User: The target is the co-chaperonin GroES from the Parcubacteria group.

Target sequence: MNLKPLNDNVLIKPQAREEATKSGIVLPSSTQNEGPQKGQVLAVGEGRLLENGSRAPLAVSVGDQVMYKKSYSAEELELDEGKCVLVGESDILGIIK

Starting antibody Fv: VH: EVQLQESGPGLVKPSETLSLTCTVSGDSIGVYYYNWIRQPPGRALEWMGYILLGVITRYSLSLRSRITISRDTSKNQYSLRLSSVTAADTAMYYCALARKEDTFLTYWGQGTTVTVSS VL: DIVLTQSPSSLSASVGDRVTITCRASESLDRYGHNVLHWFQQKPGKAPKLLIYLASNLQSGVPSRFSGSGSGTDFTLTISSLQPEDFATYYCQQKKDSRWTFGQGTKLEIK

A model of the two together, with the target as the first chain:
């Protein structure tokens, strides 16, 4: 089963946060104030529909590694692939090579 | 602009299933939470649930065992089914939309009254 | 579910009065730096109308006498100079997580 995002929505599989090392302090946080996160694009919409009926294409593709941020409108989902997040393209900060 | 209209039977017998349809017109290009909200006579608004992207559903905890919301994108419609109704389900029923990116209910239908009576 | 408690449940006021209505949430409504709390107006026999979104933002077409404030768990809707058309019931509503809830409402009546 694959969820098909619409318009300029993008489905992302978050990369697990780094676990604490032997002496590390970095722990996954339950707070919603986390900064930008990494993830892999699982699916993309067809692009934002413009008033003239054409589509503005997305800059990201399935398989891309991206840096993104969550906003108050991010939709967190539990899919067959595990935990995923649905965000708008505007929340994607860049593609990681 | 986006316009919503509820339709369905105004009278339902106890223990049967309440079934309503919301017809959406005027704008089909957005991605929305497609919601149902109800209001018993003289009482507060009660969020019942939504559907997003035709497959993602969320329901209020009090109703989740009895409610189904589904969407037919081919007809610009979505529906509510509420099983095993009682007199407590007598209410005005509204459909309402929130854009996915906004999460606040911007567009509302006029509402339709459903009475549960034997 | 997050419980929203409004105060008062009803009040009477005159045209020209300044009115405040409060909404208290059972937990913080902050999500990624925004308070996910919205205010609606409902007149008898009509569907609710959005007034304020994300605690303090005025919806397009809503008169500037309406304003919202607050953060975390405590929020206020203010009408700076009450008009005849403002007599209605007001609801706060949240969608911090996956489920939406409404406050029980505040009925504003003419004195």
């Amino acid at each position: 089963m694959n969820l098909k995002p619409l318009n300029d929505n993008v489905l992302i599989k978050p990369q697990a946060r780094e676990e604490a090392t032997k002496s590390g302090i970095v722990l996954p946080s339950s707070t919603q104030n986390e900064g930008p996160q990494k993830g892999q694009v699982l699916a993309v919409g067809e692009g934002r529909l413009l008033e003239n009926g054409s589509r503005a294409p997305l800059a990201v593709s399935v398989g891309d590694q991206v840096m993104y941020k969550k906003s108050y409108s991010a939709e967190e989902l539990e899919l067959d692939e595990g935990k995923c997040v649905l965000v708008g393209e505007s929340d994607i900060l860049g593609i990681i090579k | 602009e986006v316009q919503l209209q509820e339709s369905g039977p105004g009278l339902v017998k106890p223990s049967e299933t309440l079934s309503l349809t919301c017809t959406v017109s005027g704008d089909s290009i957005g991605v929305y939470y497609y919601n149902w909200i109800r209001q018993p006579p003289g009482r507060a608004l009660e969020w019942m649930g939504y559907i997003l992207l035709g497959v993602i559903t969320r329901y209020s905890l009090s109703l989740r065992s009895r409610i189904t919301i589904s969407r037919d994108t081919s007809k610009n419609q979505y529906s509510l089914r509420l099983s095993s109704v009682t007199a407590a389900d007598t209410a005005m029923y509204y459909c309402a939309l929130a854009r996915k990116e906004d999460t606040f209910l911007t567009y509302w239908g006029q509402g339709t009254t459903v009475t549960v009576s034997s | 579910d997050i419980v929203l408690t409004q105060s008062p449940s009803s009040l009477s006021a005159s045209v020209g009065d300044r009115v405040t209505i409060t909404c208290r949430a059972s937990e913080s409504l902050d999500r990624y730096g925004h308070n996910v709390l919205h205010w609606f107006q409902q007149k008898p026999g009509k569907a609710p109308k959005l007034l304020i979104y994300l605690a303090s933002n005025l919806q397009s077409g809503v008169p500037s006498r309406f304003s919202g404030s607050g953060s975390g768990t405590d929020f206020t809707l203010t009408i700076s100079s009450l008009q005849p058309e403002d007599f209605a019931t007001y609801y706060c509503q949240q969608k911090k997580d996956s489920r939406w809830t409404f406050g029980q409402g505040t009925k504003l009546e003419i004195k």

All structures and binding outcomes here are computed predictions, not measurements.

With each chain numbered sequentially, what does heavy-chain Tyr33→Lys + light-chain Asp97→Tyr do to binding?

Advisor: It weakens predicted binding. Heavy-chain Tyr33 packs against and hydrogen-bonds to target Glu75. Lysine substitutes a salt bridge, and heavy-chain hydrogen bonds to target Tyr72 and Ser73 disappear. Light-chain residue 97 has no steady contact either way, so losing the ring is the likelier cause.

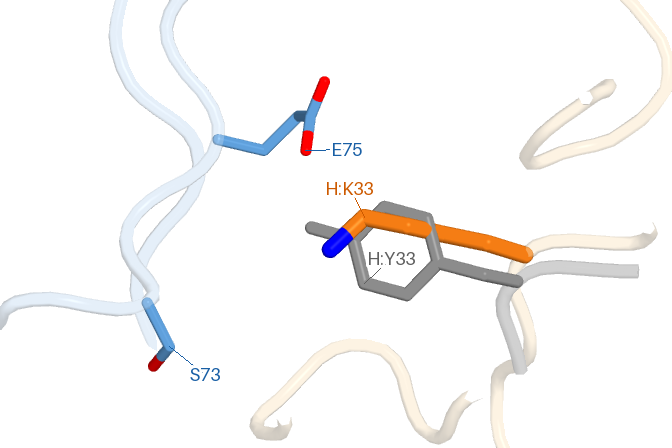
Heavy-chain Tyr33→Lys beside target Ser73 and Glu75, with the old side chain gray, the new orange and target residues blue. Dashes in these pictures mark polar contacts in a single prediction; the text counts only contacts that most of the models share.

User: State how heavy-chain Ile56→Thr + light-chain Arg31→Gln + Val36→Ala + Leu54→Pro alters the interaction.

Advisor: The predicted interaction is greatly diminished, with no reliable placement of the antibody. In the parent sequence, all three light-chain residues touch target Tyr72, while heavy-chain Ile56 meets target Leu3 and Leu77. Both patches probably lose packing.

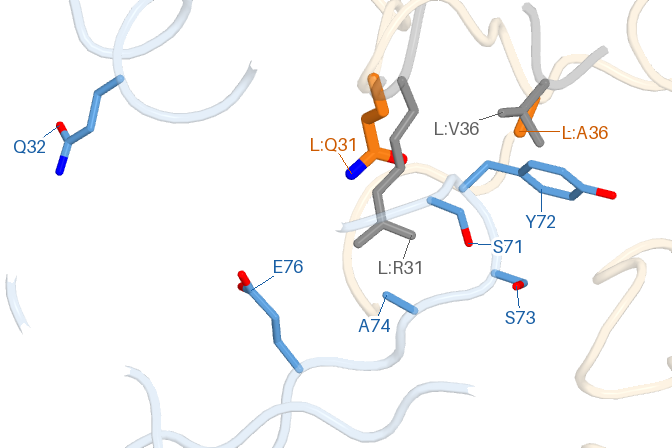
Light-chain Arg31→Gln + Val36→Ala near target Tyr72 and Ala74.

User: True or false: heavy-chain Ile56→Gly + Lys100→Val changes binding very little.

Advisor: False; modelled binding deteriorates sharply, leaving the pose uncertain. Glycine removes the side chain covering target Leu3 and Leu77, and valine cannot reproduce lysine's hydrogen bonds to the target backbone at Ser73 and Leu86. Either loss could be responsible.

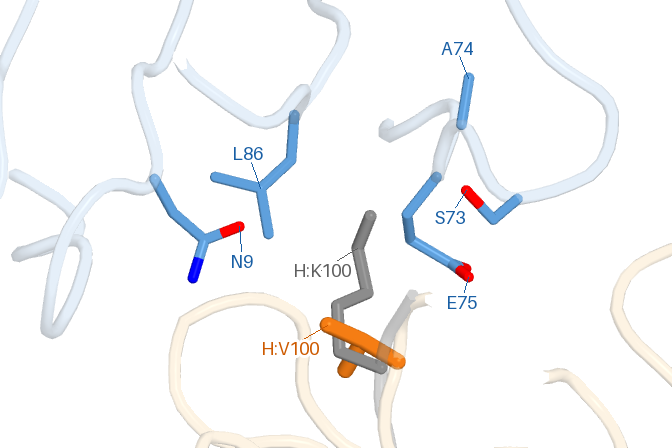
Heavy-chain Lys100→Val, laid onto the earlier pose, near target Ser73 and Leu86.

User: Does the antibody bind better with heavy-chain Tyr33→Arg + Leu52→Lys + Asp102→Trp + light-chain Tyr32→Glu?

Advisor: No, it is predicted to bind far worse, without a dependable pose. Heavy-chain Tyr33 and Leu52 normally rest against target Glu75, and Asp102 grazes target Tyr72. Light-chain Tyr32 hydrogen-bonds to target Glu76, which glutamate might repel, but the four effects cannot be separated.

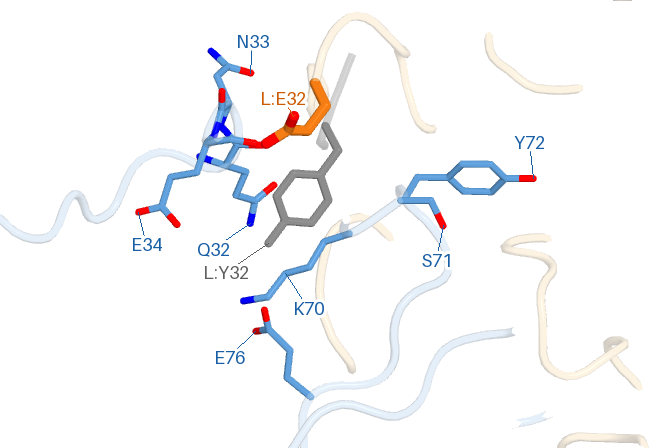
Light-chain Tyr32→Glu, laid onto the earlier pose, near target Lys70, Ser71 and Glu76.

User: What does light-chain Asp97→Gly do to binding?

Advisor: Nothing notable; predicted binding holds steady. Neither residue makes lasting contact with the target, which probably explains the tolerance. The starting design remains the parent sequence.

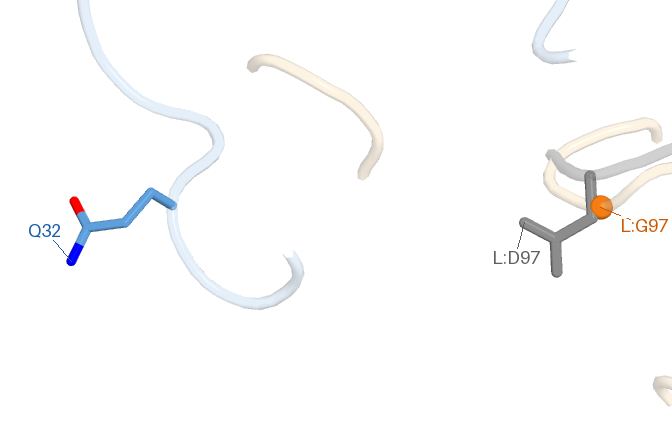
Light-chain Asp97→Gly with target Gln32.

User: State how heavy-chain Ile29→Asn + Val31→Phe alters the interaction.

Advisor: The modelled interaction is enhanced, and both changes enter the parent sequence. Residue 29 keeps its backbone hydrogen bond to target Asn7 and its contact with Leu49. Residue 31 goes from touching target Leu6 and Asn7 to spanning Leu6, Asn9 and Leu86. The larger ring plausibly buries more hydrophobic surface, though it is not tested alone.

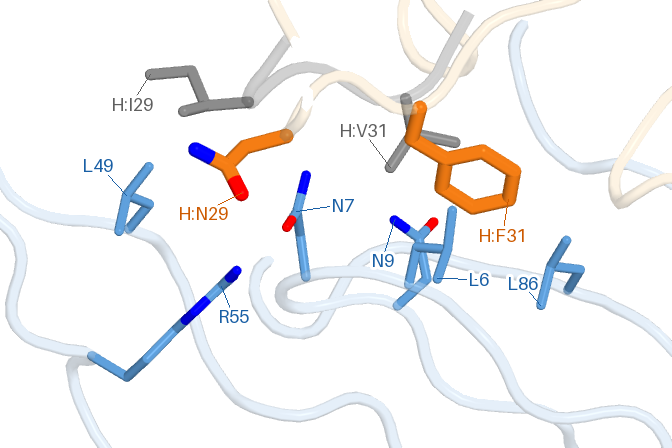
Heavy-chain Ile29→Asn + Val31→Phe near target Leu6, Asn7, Asn9, Leu49 and Leu86.

User: True or false: heavy-chain Leu52→Ile + Arg58→Val + light-chain Arg31→Trp + Leu54→Asp changes binding very little.

Advisor: False; predicted binding deteriorates greatly, and no trustworthy pose emerges. Both original heavy-chain residues contact target Glu75, Arg58 through a salt bridge that valine cannot make. Light-chain Arg31 hydrogen-bonds to the target backbone at Tyr72 and Ala74, and Leu54 lies against that tyrosine. Several anchors probably fail together.

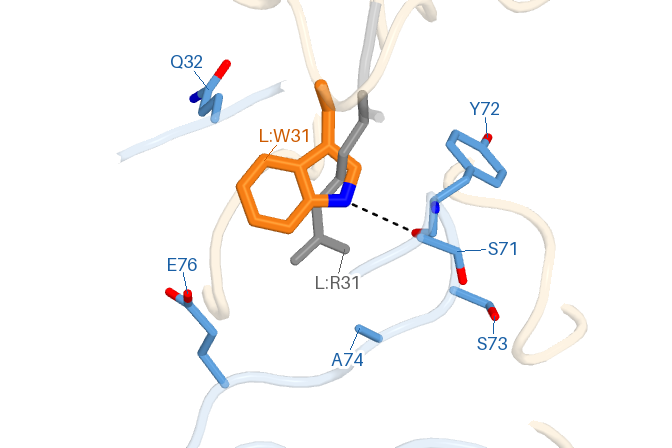
Light-chain Arg31→Trp near target Tyr72, Ala74 and Glu76.

User: Is binding better with heavy-chain Tyr33→Arg + Leu53→Gly + Glu101→Gly + light-chain Tyr32→Asn?

Advisor: No, far worse in the prediction, with the pose unresolved. The changes remove the rings against target Glu75, Lys70 and Ser71, and the leucine against target Leu3 and Leu6. Glycine at heavy-chain 101 may also loosen a backbone that hydrogen-bonds to target Tyr72.

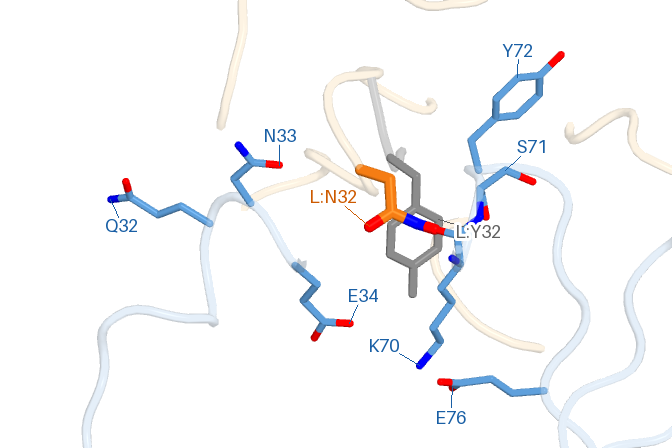
Light-chain Tyr32→Asn near target Lys70, Ser71 and Glu76.

User: What does light-chain Leu54→Glu do to binding?

Advisor: It greatly weakens predicted binding, and this change alone leaves no convincing pose. Leucine packs against target Tyr72. A carboxylate is costly to strip of water and probably makes a poor neighbour for that aromatic ring.

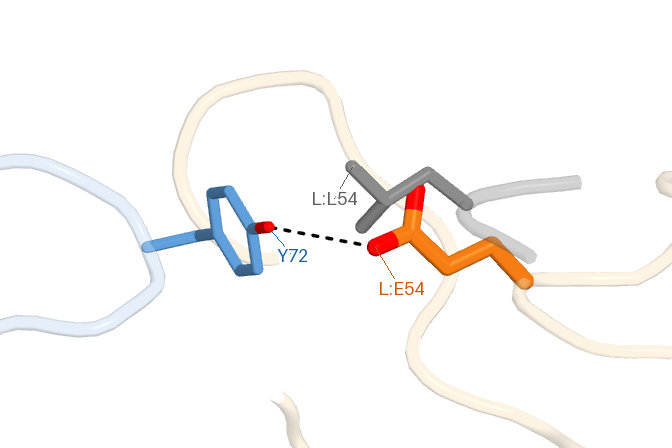
Light-chain Leu54→Glu beside target Tyr72.

User: State how light-chain His34→Trp alters the interaction.

Advisor: The computed interaction is enhanced, so tryptophan joins the parent sequence. Histidine touches only target Tyr72, whereas tryptophan also reaches Ser71, suggesting that the broader ring fits this loop better. Heavy-chain Lys100 also gains a hydrogen bond to target Asn9.

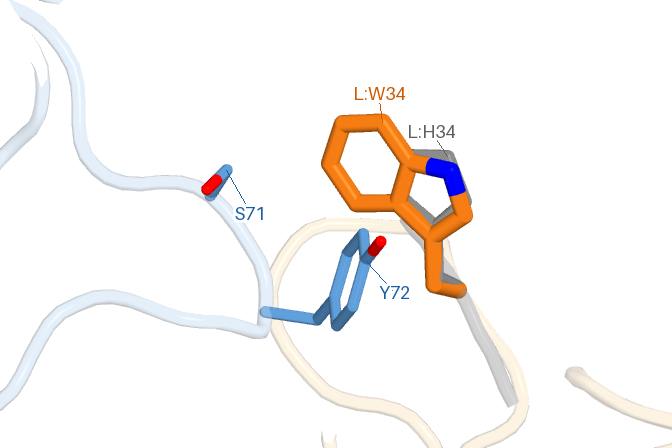
Light-chain His34→Trp beside target Ser71 and Tyr72.

User: True or false: heavy-chain Tyr50→Phe + light-chain Leu54→Glu changes binding very little.

Advisor: False; modelled binding deteriorates sharply, and the antibody shifts. Heavy-chain residue 50 only brushes target Glu75 either way, while light-chain Glu54 largely loses leucine's contact with target Tyr72. Given its effect alone, glutamate is the likely cause.

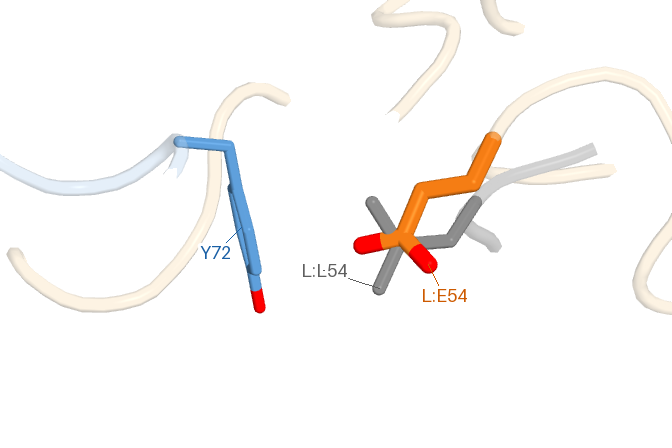
Light-chain Leu54→Glu with target Tyr72.

User: Does the antibody bind better with heavy-chain Tyr33→Phe + light-chain Lys95→Arg?

Advisor: Yes, predicted binding is better, and both changes carry forward. At target Glu75, phenylalanine keeps the packing without the hydrogen bond, and arginine preserves the salt bridge. Nearby contacts rearrange: heavy-chain Phe104 replaces Thr103 against target Tyr72, and light-chain Arg31 gains a salt bridge to target Glu76. The benefit may be indirect, and neither change can claim it alone.

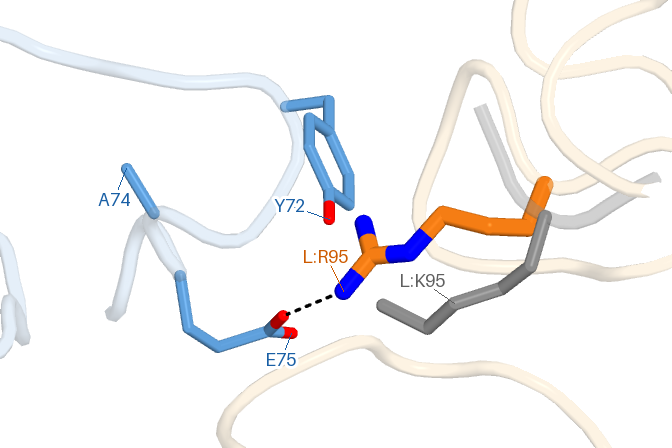
Light-chain Lys95→Arg near target Tyr72, Ala74 and Glu75.

User: What does light-chain Tyr32→Leu do to binding?

Advisor: It weakens predicted binding. Leucine still touches target Lys70 and Ser71 and adds Glu34, but loses tyrosine's hydrogen bonds to Lys70 and Glu76. Light-chain Arg31's salt bridge also goes. Packing alone seems insufficient here.

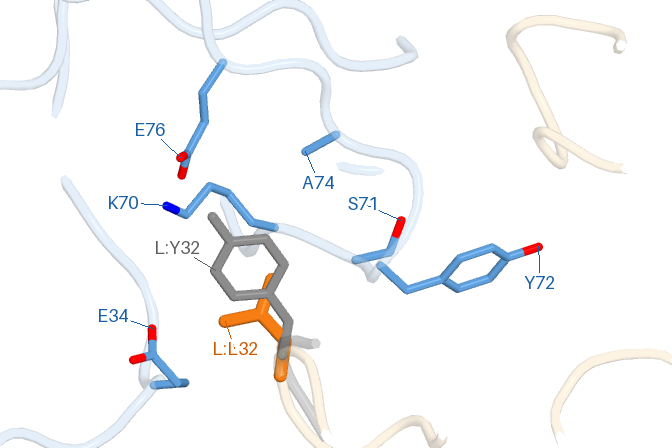
Light-chain Tyr32→Leu near target Glu34, Lys70, Ser71 and Glu76.

User: State how heavy-chain Phe33→Arg + light-chain Arg31→Asn + Tyr32→Leu + Trp34→Val alters the interaction.

Advisor: The modelled interaction is greatly diminished. Heavy-chain Arg33 gains a salt bridge to target Glu75, but light-chain residues 31 and 32 give up polar links to target Lys70, Ala74 and Glu76. Valine still touches target Tyr72, while heavy-chain Asn29 loses target Asn7 and Leu49. These losses apparently outweigh the new charge pair.

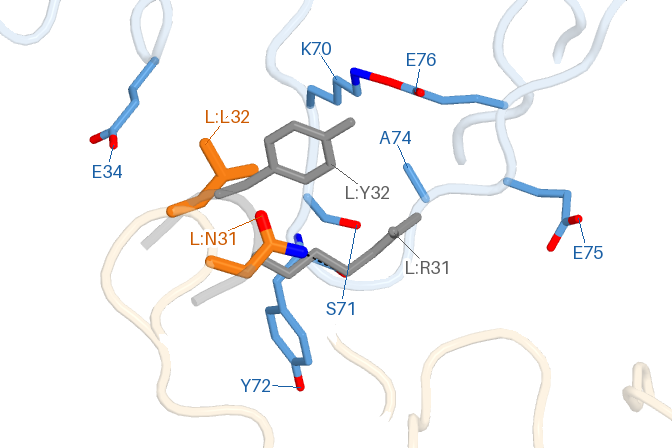
Light-chain Arg31→Asn + Tyr32→Leu near target Lys70, Tyr72, Ala74 and Glu76.

User: True or false: heavy-chain Asn29→Ser + Lys100→Arg + Glu101→Asp + Thr103→Ile changes binding very little.

Advisor: False; predicted binding improves, and all four enter the parent sequence. Heavy-chain Arg100 and Asp101 each add a hydrogen bond to target Asn9, although residue 101 stays near the like-charged target Asp8. Serine keeps the backbone bond to target Asn7 but loses Leu49, and isoleucine retains contact with target Ser73. The bonds to Asn9 may explain the gain, but no change is isolated.

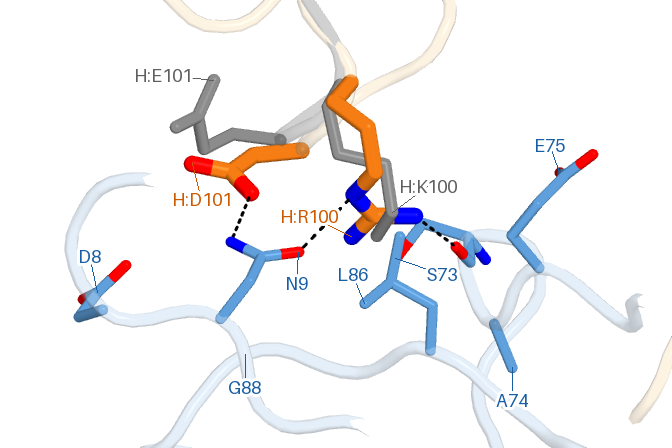
Heavy-chain Lys100→Arg + Glu101→Asp near target Asp8, Asn9, Ser73 and Leu86.

User: Is binding better with heavy-chain Phe33→Tyr + light-chain Tyr32→Asp?

Advisor: No, it is predicted to be far worse. Heavy-chain Tyr33 restores its hydrogen bond to target Glu75, but light-chain Asp32 scarcely reaches target Lys70 and Ser71 and loses the bond to Glu76. A short acid probably suits this site poorly, though the reversion may contribute.

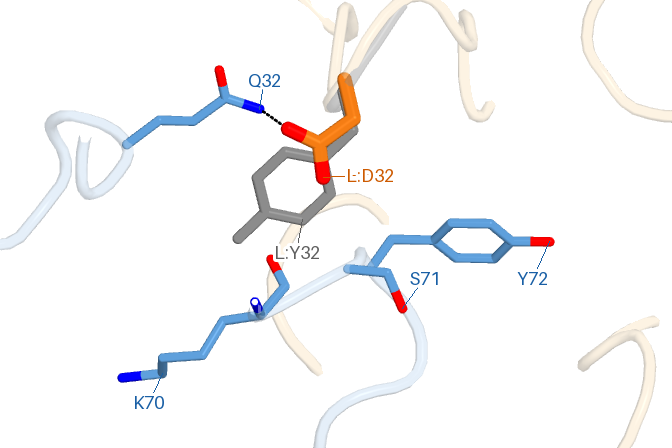
Light-chain Tyr32→Asp near target Lys70 and Ser71, with the old binder laid onto the new pose.

User: What does light-chain Asp30→Tyr + Tyr32→Ser do to binding?

Advisor: It weakens computed binding. Residue 30 has no stable target contact either way. Serine hydrogen-bonds to the target backbone at Lys70, but loses tyrosine's packing there and its bond to target Glu76. Light-chain Trp34 also loses target Ser71. Serine is probably too small to replace the ring.

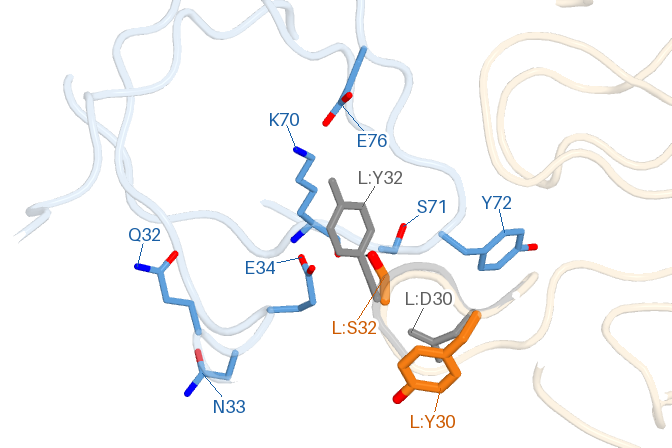
Light-chain Asp30→Tyr + Tyr32→Ser near target Lys70, Ser71 and Glu76.

User: Which design is best overall, and what does this target want?

Advisor: The best carries heavy-chain Ile29→Ser + Val31→Phe + Tyr33→Phe + Lys100→Arg + Glu101→Asp + Thr103→Ile and light-chain His34→Trp + Lys95→Arg. It is predicted to bind far better than the start, with a confidently modelled interface.

Final sequence: VH: EVQLQESGPGLVKPSETLSLTCTVSGDSSGFYFYNWIRQPPGRALEWMGYILLGVITRYSLSLRSRITISRDTSKNQYSLRLSSVTAADTAMYYCALARRDDIFLTYWGQGTTVTVSS VL: DIVLTQSPSSLSASVGDRVTITCRASESLDRYGWNVLHWFQQKPGKAPKLLIYLASNLQSGVPSRFSGSGSGTDFTLTISSLQPEDFATYYCQQRKDSRWTFGQGTKLEIK

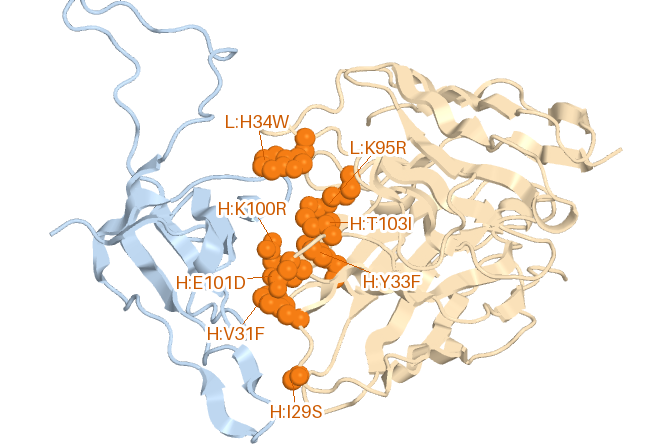
The final complex, with the target pale blue, the binder pale orange and side chains differing from the start as orange spheres.

The predictions favor surrounding target Tyr72 with light-chain Leu54, a broad ring at light-chain 34, and light-chain Arg31, which also bonds to the target backbone. Light-chain 32 favors tyrosine, combining packing with a hydrogen bond to target Glu76. Target Glu75 appears best served by an aromatic ring at heavy-chain 33 and a positive charge at light-chain 95.

They also favor hydrophobic heavy-chain Phe31, Leu53 and Ile56 over the target's leucines, and hydrogen-bonding side chains at heavy-chain 100 and 101 facing target Asn9, though that evidence comes from combined changes. They disfavor an acid at light-chain 54, smaller replacements for light-chain Tyr32 and, less certainly, trading the ring at heavy-chain 33 for a positive charge.